# Side-chain replacements in a minibinder for a cupin protein

A tryptophan in a loop marks this binding site, which also includes a run of β-strand and a cluster of histidines. The target is a mannose-6-phosphate isomerase-like protein of the cupin superfamily, from Pseudomonadota, and its partner is a 70-residue minibinder.

Target sequence: MSMRLPRAAIARVPDGTRIVSVERMSRAFIKYHLDDGRAVHRFKMEEPHATPHDHPWSFDTEILDGGYVEEVFHLDPSGGWHSELVHRLPGETYHLDATHIHRIVELPTGDCWTLVRAGPHTRETRFWRFGDVVQSRAWHDRRWKRLG

Starting binder: EPREFDPKAVNYLKTFQTPEEFEKFQKYLRKQAEKEAANGGKVTYSPVLLFEMFMEENGLPLPELDYADQ

Predicted starting complex, target first:
Amino acid sequence: MSMRLPRAAIARVPDGTRIVSVERMSRAFIKYHLDDGRAVHRFKMEEPHATPHDHPWSFDTEILDGGYVEEVFHLDPSGGWHSELVHRLPGETYHLDATHIHRIVELPTGDCWTLVRAGPHTRETRFWRFGDVVQSRAWHDRRWKRLG
Amino acid sequence: EPREFDPKAVNYLKTFQTPEEFEKFQKYLRKQAEKEAANGGKVTYSPVLLFEMFMEENGLPLPELDYADQ
């Protein structure tokens, strides 16, 4: 089976790079891996509902088109938590630590393209729940564990 | 038993009504892995997506899943 690439993806890769593989993560999320180790990510609007999660690596991101709104979660020293909405706009670049806990809650234009460079794999992704009690689980563990 | 299945799709096992349905899903995963190997890994699908595709193709209800984005 050959790799069929949409023109929209080809148009968004950096000059001097090309797509070498495609990883389909969900109906809403596609990774286009580049020959220089970076990836172009596409988010389609129609699959909201990311669970709060962190990452197995730190990464640098540039918003190529569309943008997204993320909810970012912070653990308070008192044992509680709070969150904030962060709007990531086209042309913006930023670094996220592996321990950054967030979810994407909105695609204001219905589509989002990003350019991503991941650092080394240093940990396992955790899913998080933020309520009266804060819980987390490693992505491969079915049991939610209470923080503290 | 060794895992043949990605635990990120933690609710899959509660969805299958019969061992036969689960066996069909296992065969589906192996068939997909063969296709991906034949294409040299140029096009791959996450286990969660394969589960969703299988459930849709077989008219089975999809449970609530945890999903990590970027």

Every structure here is computed, and every outcome comes from comparing modelled interfaces rather than from measurement. Residues belong to the binder unless marked as the target's.

## Trial 1: S46E and E56Y

Loop residue S46 hydrogen-bonds to the backbone of target R24 and M25, while E56 in helix 3 forms a salt bridge with target R27. With S46E and E56Y, would the modelled complex be more or less stable?

Prediction: Much less stable.

The binder has no reliable placement. Glutamate may be too long to mimic serine, and tyrosine lacks the charge for a salt bridge.

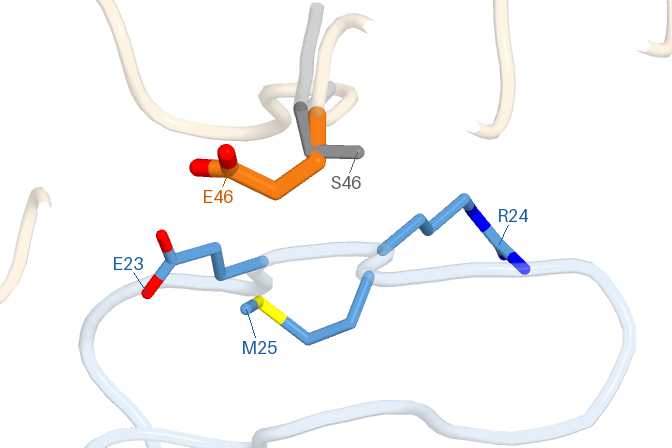
S46E beside target E23, R24 and M25, with the old side chain gray, the new one orange and target residues blue. These views use one predicted model apiece and draw its polar contacts as dashes; a bond that most other predictions lack is treated as absent in the text.

## Trial 2: L49Q and D66K

L49 in helix 3 rests against target R24, M25 and S26. D66, in the C-terminal tail, hydrogen-bonds to target T51, touches target F127 and salt-bridges target R137. Do L49Q and D66K improve predicted binding, or are they a liability?

Prediction: They are a serious liability.

No dependable arrangement emerges. Lysine may repel the arginine, and polar glutamine may pack less well than leucine.

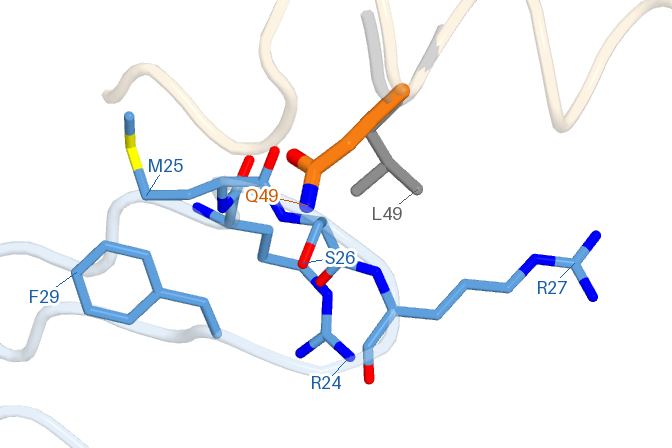
L49Q overlaid on the earlier pose, near target R24, M25 and S26.

## Trial 3: L49A and D66E

L49A shortens the side chain lying along target R24 to S26, and D66E lengthens the acid facing target R137. What happens to predicted affinity?

Prediction: Affinity falls.

A49 reaches only target R24. E66 keeps the salt bridge but loses the hydrogen bond to target T51 and contact with target F127, suggesting that fit matters alongside charge.

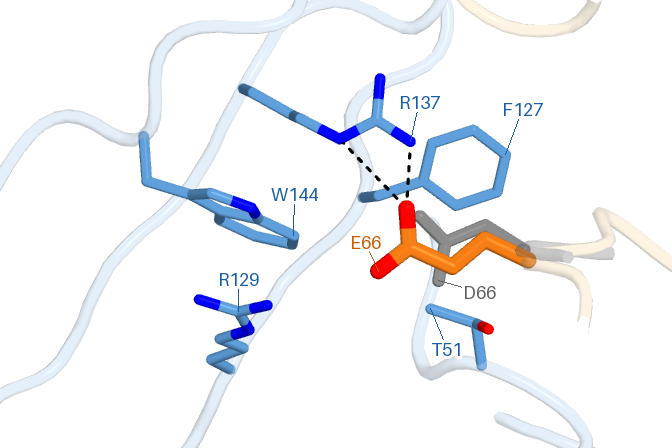
D66E with target T51, F127 and R137.

## Trial 4: S46N and A68N

S46 bonds to the target's backbone, and tail residue A68 nestles against target H53 and F127. True or false: the S46N and A68N variant is predicted to bind less tightly than the best design so far.

Prediction: True, much less tightly.

The binder shifts, N46 loses the hydrogen bond to target M25, and N68 finds no lasting partner. Either position may need a small side chain.

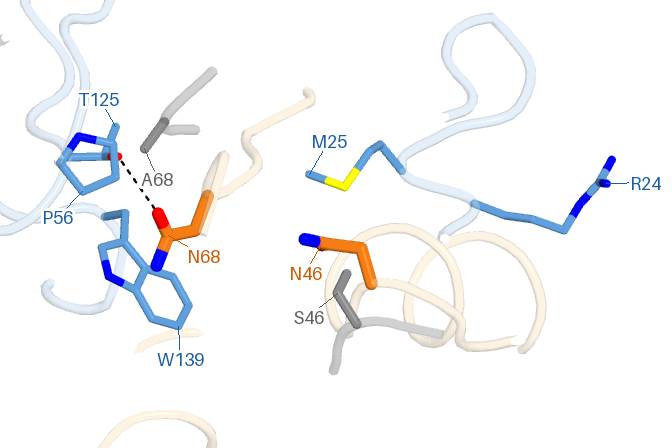
A68N and S46N, with the old binder overlaid on the new pose, near target R24, M25, P56 and T125.

## Trial 5: K42R and L49G

Loop residue K42 pairs its backbone with target V22, and L49 covers target R24 to S26. Would K42R and L49G make the modelled complex more or less stable?

Prediction: Far less stable.

R42 keeps its pairing, while G49 trades leucine's packing for a backbone bond to target M25. Glycine, which also tends to loosen helices, is the likelier cause.

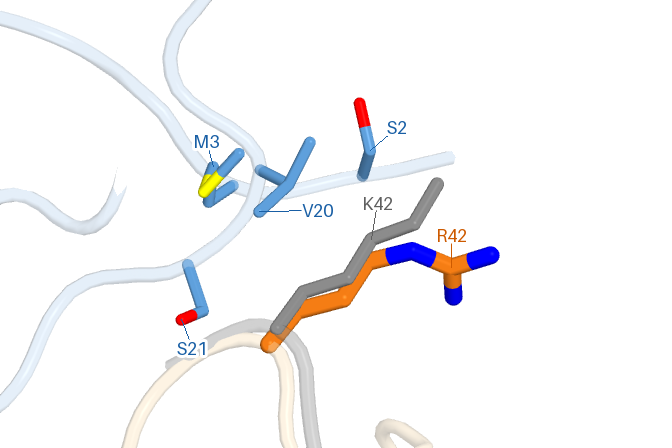
K42R near target M3, V20 and S21.

## Trial 6: K8Y and D66Y

K8 in helix 1 has no consistent target contact, whereas D66 pairs with target R137. Do K8Y and D66Y help predicted binding, or are they a liability?

Prediction: They are a liability.

Y8 remains unengaged. Y66 lies against target T51, F127, R137 and W144 and hydrogen-bonds to target R129, but this broader contact may not repay the lost salt bridge.

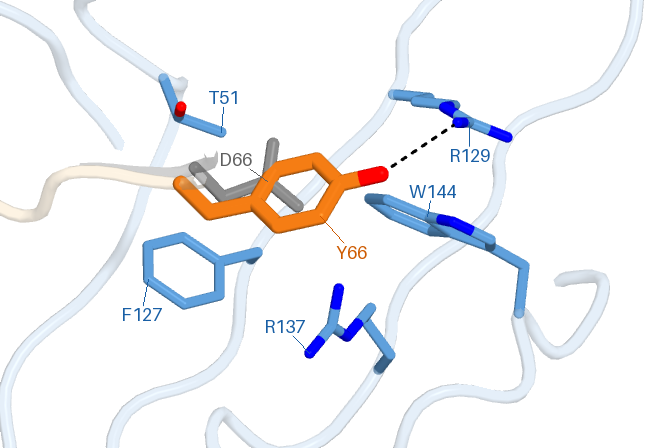
D66Y among target T51, F127, R129, R137 and W144.

## Trial 7: K8L and V43K

K8 has no regular partner, and V43 in the binder's strand touches target M3. How does predicted affinity respond to K8L and V43K?

Prediction: Affinity falls sharply.

The binder's position becomes uncertain. Valine favors strands and suits a methionine neighbour, so a flexible, charged lysine plausibly disrupts this stretch.

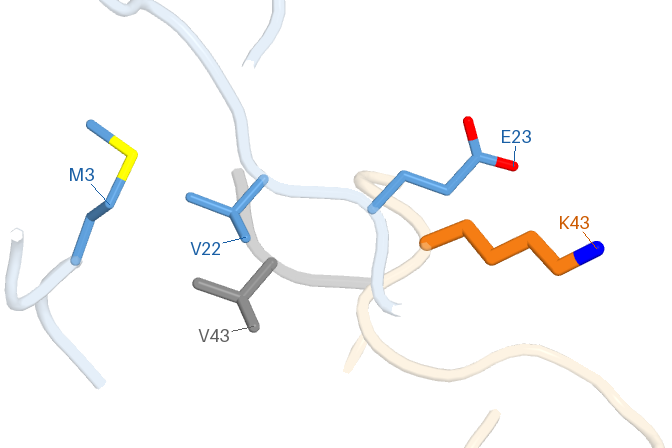
V43K overlaid on the earlier pose, near target M3, V22 and E23.

## Trial 8: V10A and D66S

V10 in helix 1 makes no lasting target contact, while D66 engages target T51, F127 and R137. True or false: V10A with D66S is expected to weaken binding.

Prediction: True, and by a wide margin.

The complex cannot be modelled with confidence. Serine cannot supply the salt bridge, and alanine might also affect the binder's own fold.

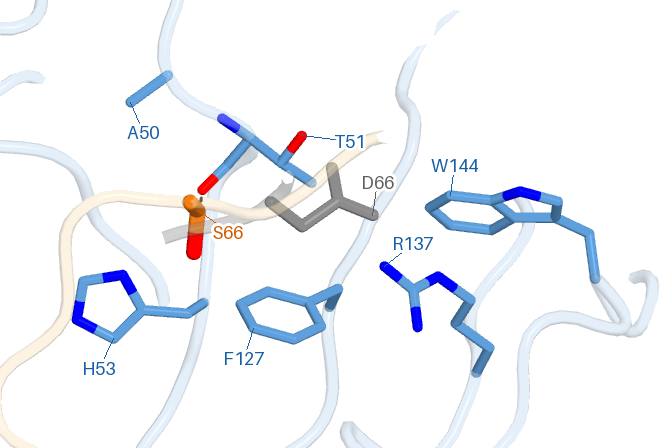
D66S near target T51, F127 and R137.

## Trial 9: N11I and D69Y

N11 in helix 1 lacks a steady partner. Tail residue D69 touches target A50 and hydrogen-bonds to target H53 and the backbone of target I104. With N11I and D69Y, would the modelled complex be more or less stable?

Prediction: More stable.

I11 meets target H140, D141 and R142. Y69 lies against target S26, F29 and E47, hydrogen-bonding to the serine. Either new patch could explain the gain, with tyrosine offering both a ring and a hydroxyl to a mixed surface. Both replacements are carried forward.

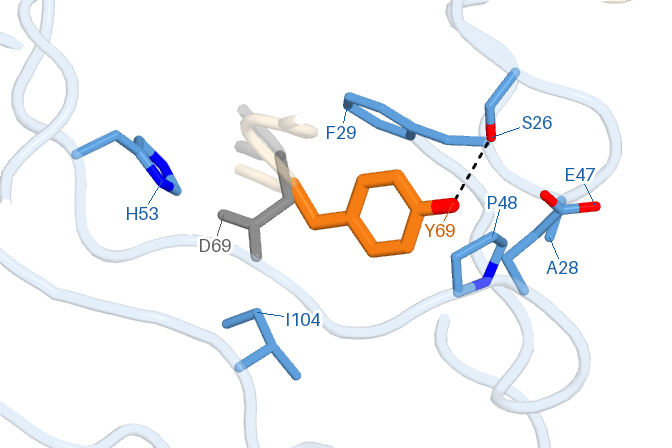
D69Y with target S26, F29, E47, H53 and I104.

## Trial 10: E52Q and D66Q

E52 in helix 3 now salt-bridges target R27 but sits near the like-charged target E47. D66 still pairs with target R137. Do E52Q and D66Q improve predicted binding, or harm it?

Prediction: They harm it greatly.

Q52 only grazes target R27, and Q66 retains target T51 and F127 without the bridge. Losing two charge pairs probably outweighs any relief from repulsion.

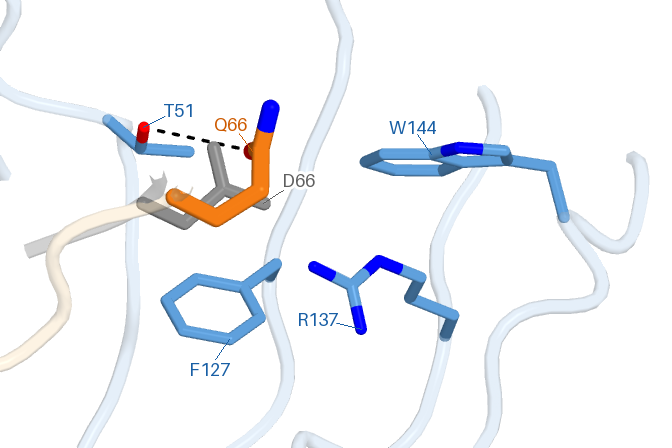
D66Q beside target T51, F127 and R137.

## Trial 11: K42L and V48M

K42 touches target M3 and pairs with the backbone of target V22. V48 in helix 3 brushes target M25. What happens to predicted affinity with K42L and V48M?

Prediction: Affinity rises.

L42 keeps the same partners, M48 has no steady one, and Y69 adds target A28, while I11 and P47 each lose a contact. These changes do not clearly explain the gain, though leucine may suit the nonpolar target M3. Both replacements join the best design so far.

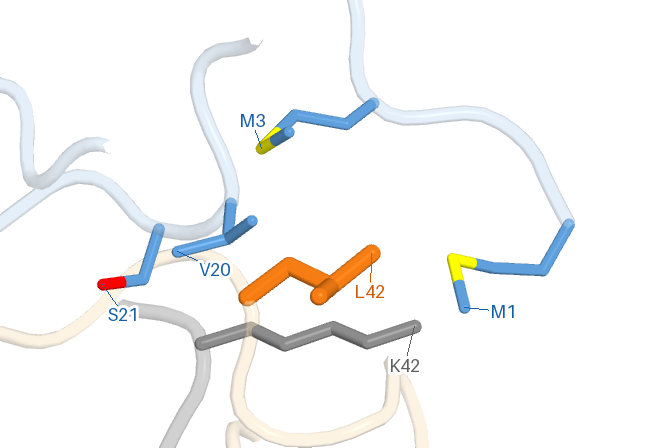
K42L near target M1, M3, V20 and S21.

## Trial 12: N39I and D66Q

N39 in helix 2 just reaches target M1, and D66 bridges to target R137. True or false: the N39I and D66Q variant is predicted to bind less tightly than the best design so far.

Prediction: True, far less tightly.

I39 settles against target M1. Q66 hydrogen-bonds to target R137, but a neutral amide is probably a poor substitute for the acid.

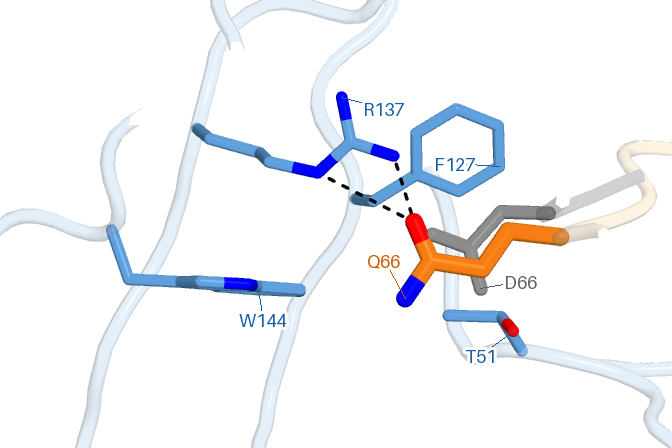
D66Q with target T51, F127, R137 and W144.

## Trial 13: G41Y and Q70N

Loop residue G41 skims target S21. The terminal Q70 hydrogen-bonds to target H41 and T114 and, through its backbone, to target H55 and H102. Would G41Y and Q70N leave the modelled complex more or less stable?

Prediction: Less stable.

Y41 gains no firm contact. N70 bonds to target H41 through its backbone and touches target H55, W57 and F59. The shorter amide seems unable to span glutamine's network.

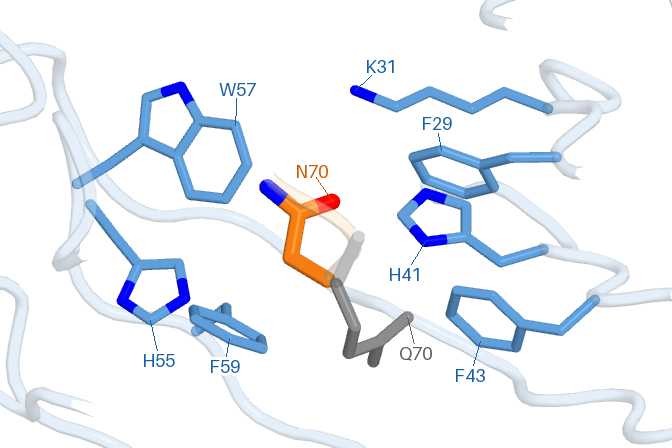
Q70N among target H41, F43, H55, W57 and F59.

## Trial 14: V43I and A68R

V43 now rests on target V22, and A68 on target H53 and F127. Are V43I and A68R an asset to predicted binding, or a liability?

Prediction: A major liability.

No trustworthy binding mode appears. Isoleucine is a modest change, so crowding by arginine in alanine's place is the likelier explanation.

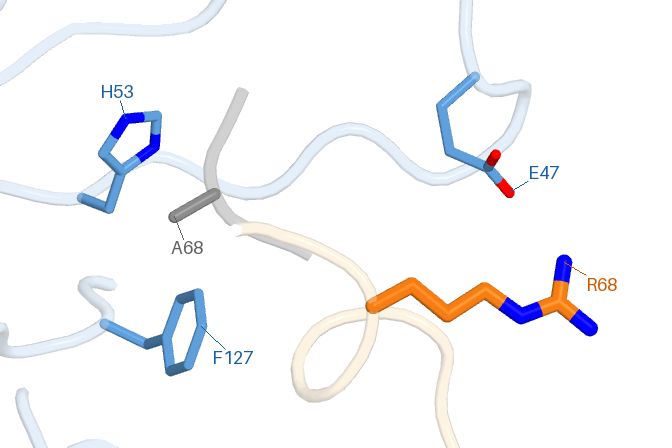
A68R overlaid on the earlier pose, near target E47, H53 and F127.

## Trial 15: A9I and Y45Q

A9 in helix 1 touches the target's loop tryptophan W139, and strand residue Y45 lies against target R24. What do A9I and Y45Q do to predicted affinity?

Prediction: Affinity falls.

I9 loses the tryptophan, while Q45 still meets the arginine. Isoleucine may be too bulky, or the arginine may prefer an aromatic neighbour.

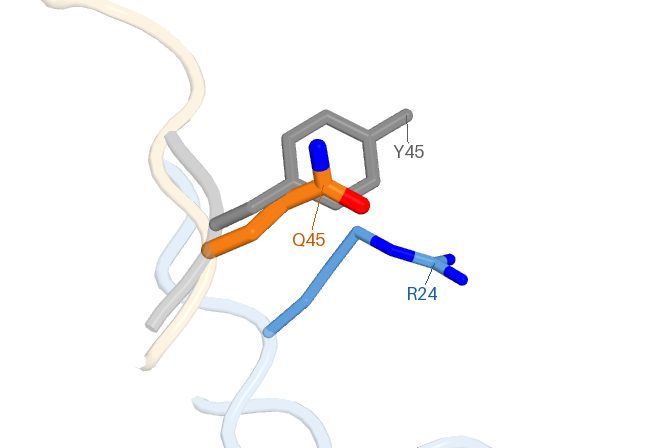
Y45Q beside target R24.

## Trial 16: L42F and T44K

L42 touches target M3, and strand residue T44 pairs its backbone with target V22 and R24. True or false: L42F with T44K is expected to loosen binding.

Prediction: True, the variant binds less tightly.

F42 adds packing against target L5, V20, S21 and V22, and K44 keeps the backbone bonds. The contacts do not explain the decline.

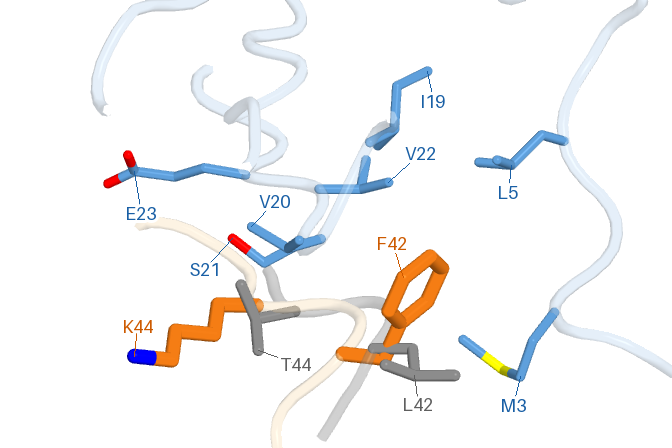
L42F and T44K near target M3, L5, V20, V22 and E23.

## Trial 17: Y12D and T44W

Y12 in helix 1 hydrogen-bonds to target R137 and leans on target H140 and R142. T44 pairs with the target's strand. With Y12D and T44W, would the modelled complex be more or less stable?

Prediction: Much less stable.

D12 exchanges those contacts for a salt bridge with target R142. W44 stays paired and adds target E23. The cost may come from losing tyrosine's ring or threonine's preference for strands.

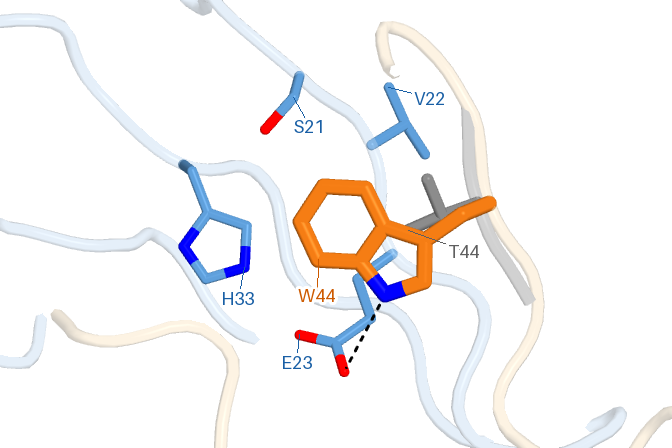
T44W near target S21, V22, E23 and H33.

## Trial 18: D6Q and A9V

Loop residue D6 grazes target W139, against which A9 sits. Do D6Q and A9V improve predicted binding, or are they a liability?

Prediction: They are a liability.

Q6 remains marginal and V9 loses the tryptophan, although E1 picks up target K31, G37 and A39. As with isoleucine, a branched side chain may fit poorly at position 9.

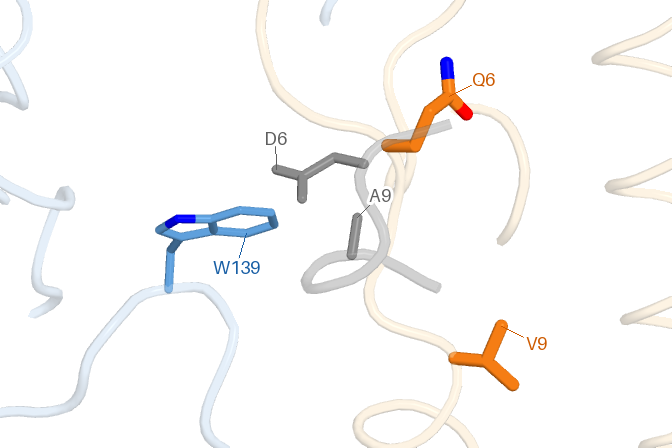
D6Q and A9V beside target W139.

## The design with N11I, K42L, V48M and D69Y

The overall best design comes from trial 11. Its interface is modelled with confidence, and it is predicted to bind better than the starting binder.

Final binder: EPREFDPKAVIYLKTFQTPEEFEKFQKYLRKQAEKEAANGGLVTYSPMLLFEMFMEENGLPLPELDYAYQ

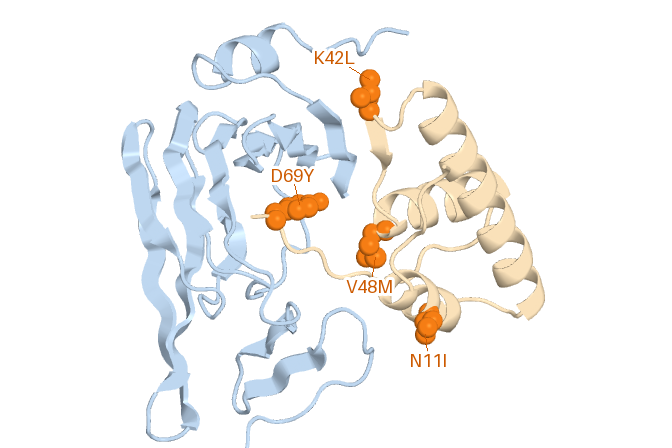
The whole final complex, with the target pale blue, the binder pale orange and side chains that differ from the start as orange spheres.

## What this target wants from a binder

Because replacements come in pairs, each single-position preference is an inference. The predictions favor backbone pairing from binder positions 42, 44 and 46 to target V22 and R24. That stretch does best with leucine at 42, strand-friendly V43 and T44, aromatic Y45 and small, hydrogen-bonding S46, backed by hydrophobic L49.

In the tail, they favor a short acid at 66 for target R137 and T51, alanine at 68 against target H53 and F127, tyrosine at 69 near target S26 and F29, and glutamine at 70 to reach the target's histidines. In helix 1, they favor small A9 against target W139 and aromatic Y12 against target H140 and R142. I11 and M48 have no steady target contact in the final model, so their contributions are uncertain.

The predictions argue against replacing D66, trimming L49 or Q70, and enlarging A9, S46 or A68. Extra contacts from a bigger side chain are no guarantee of better predicted binding.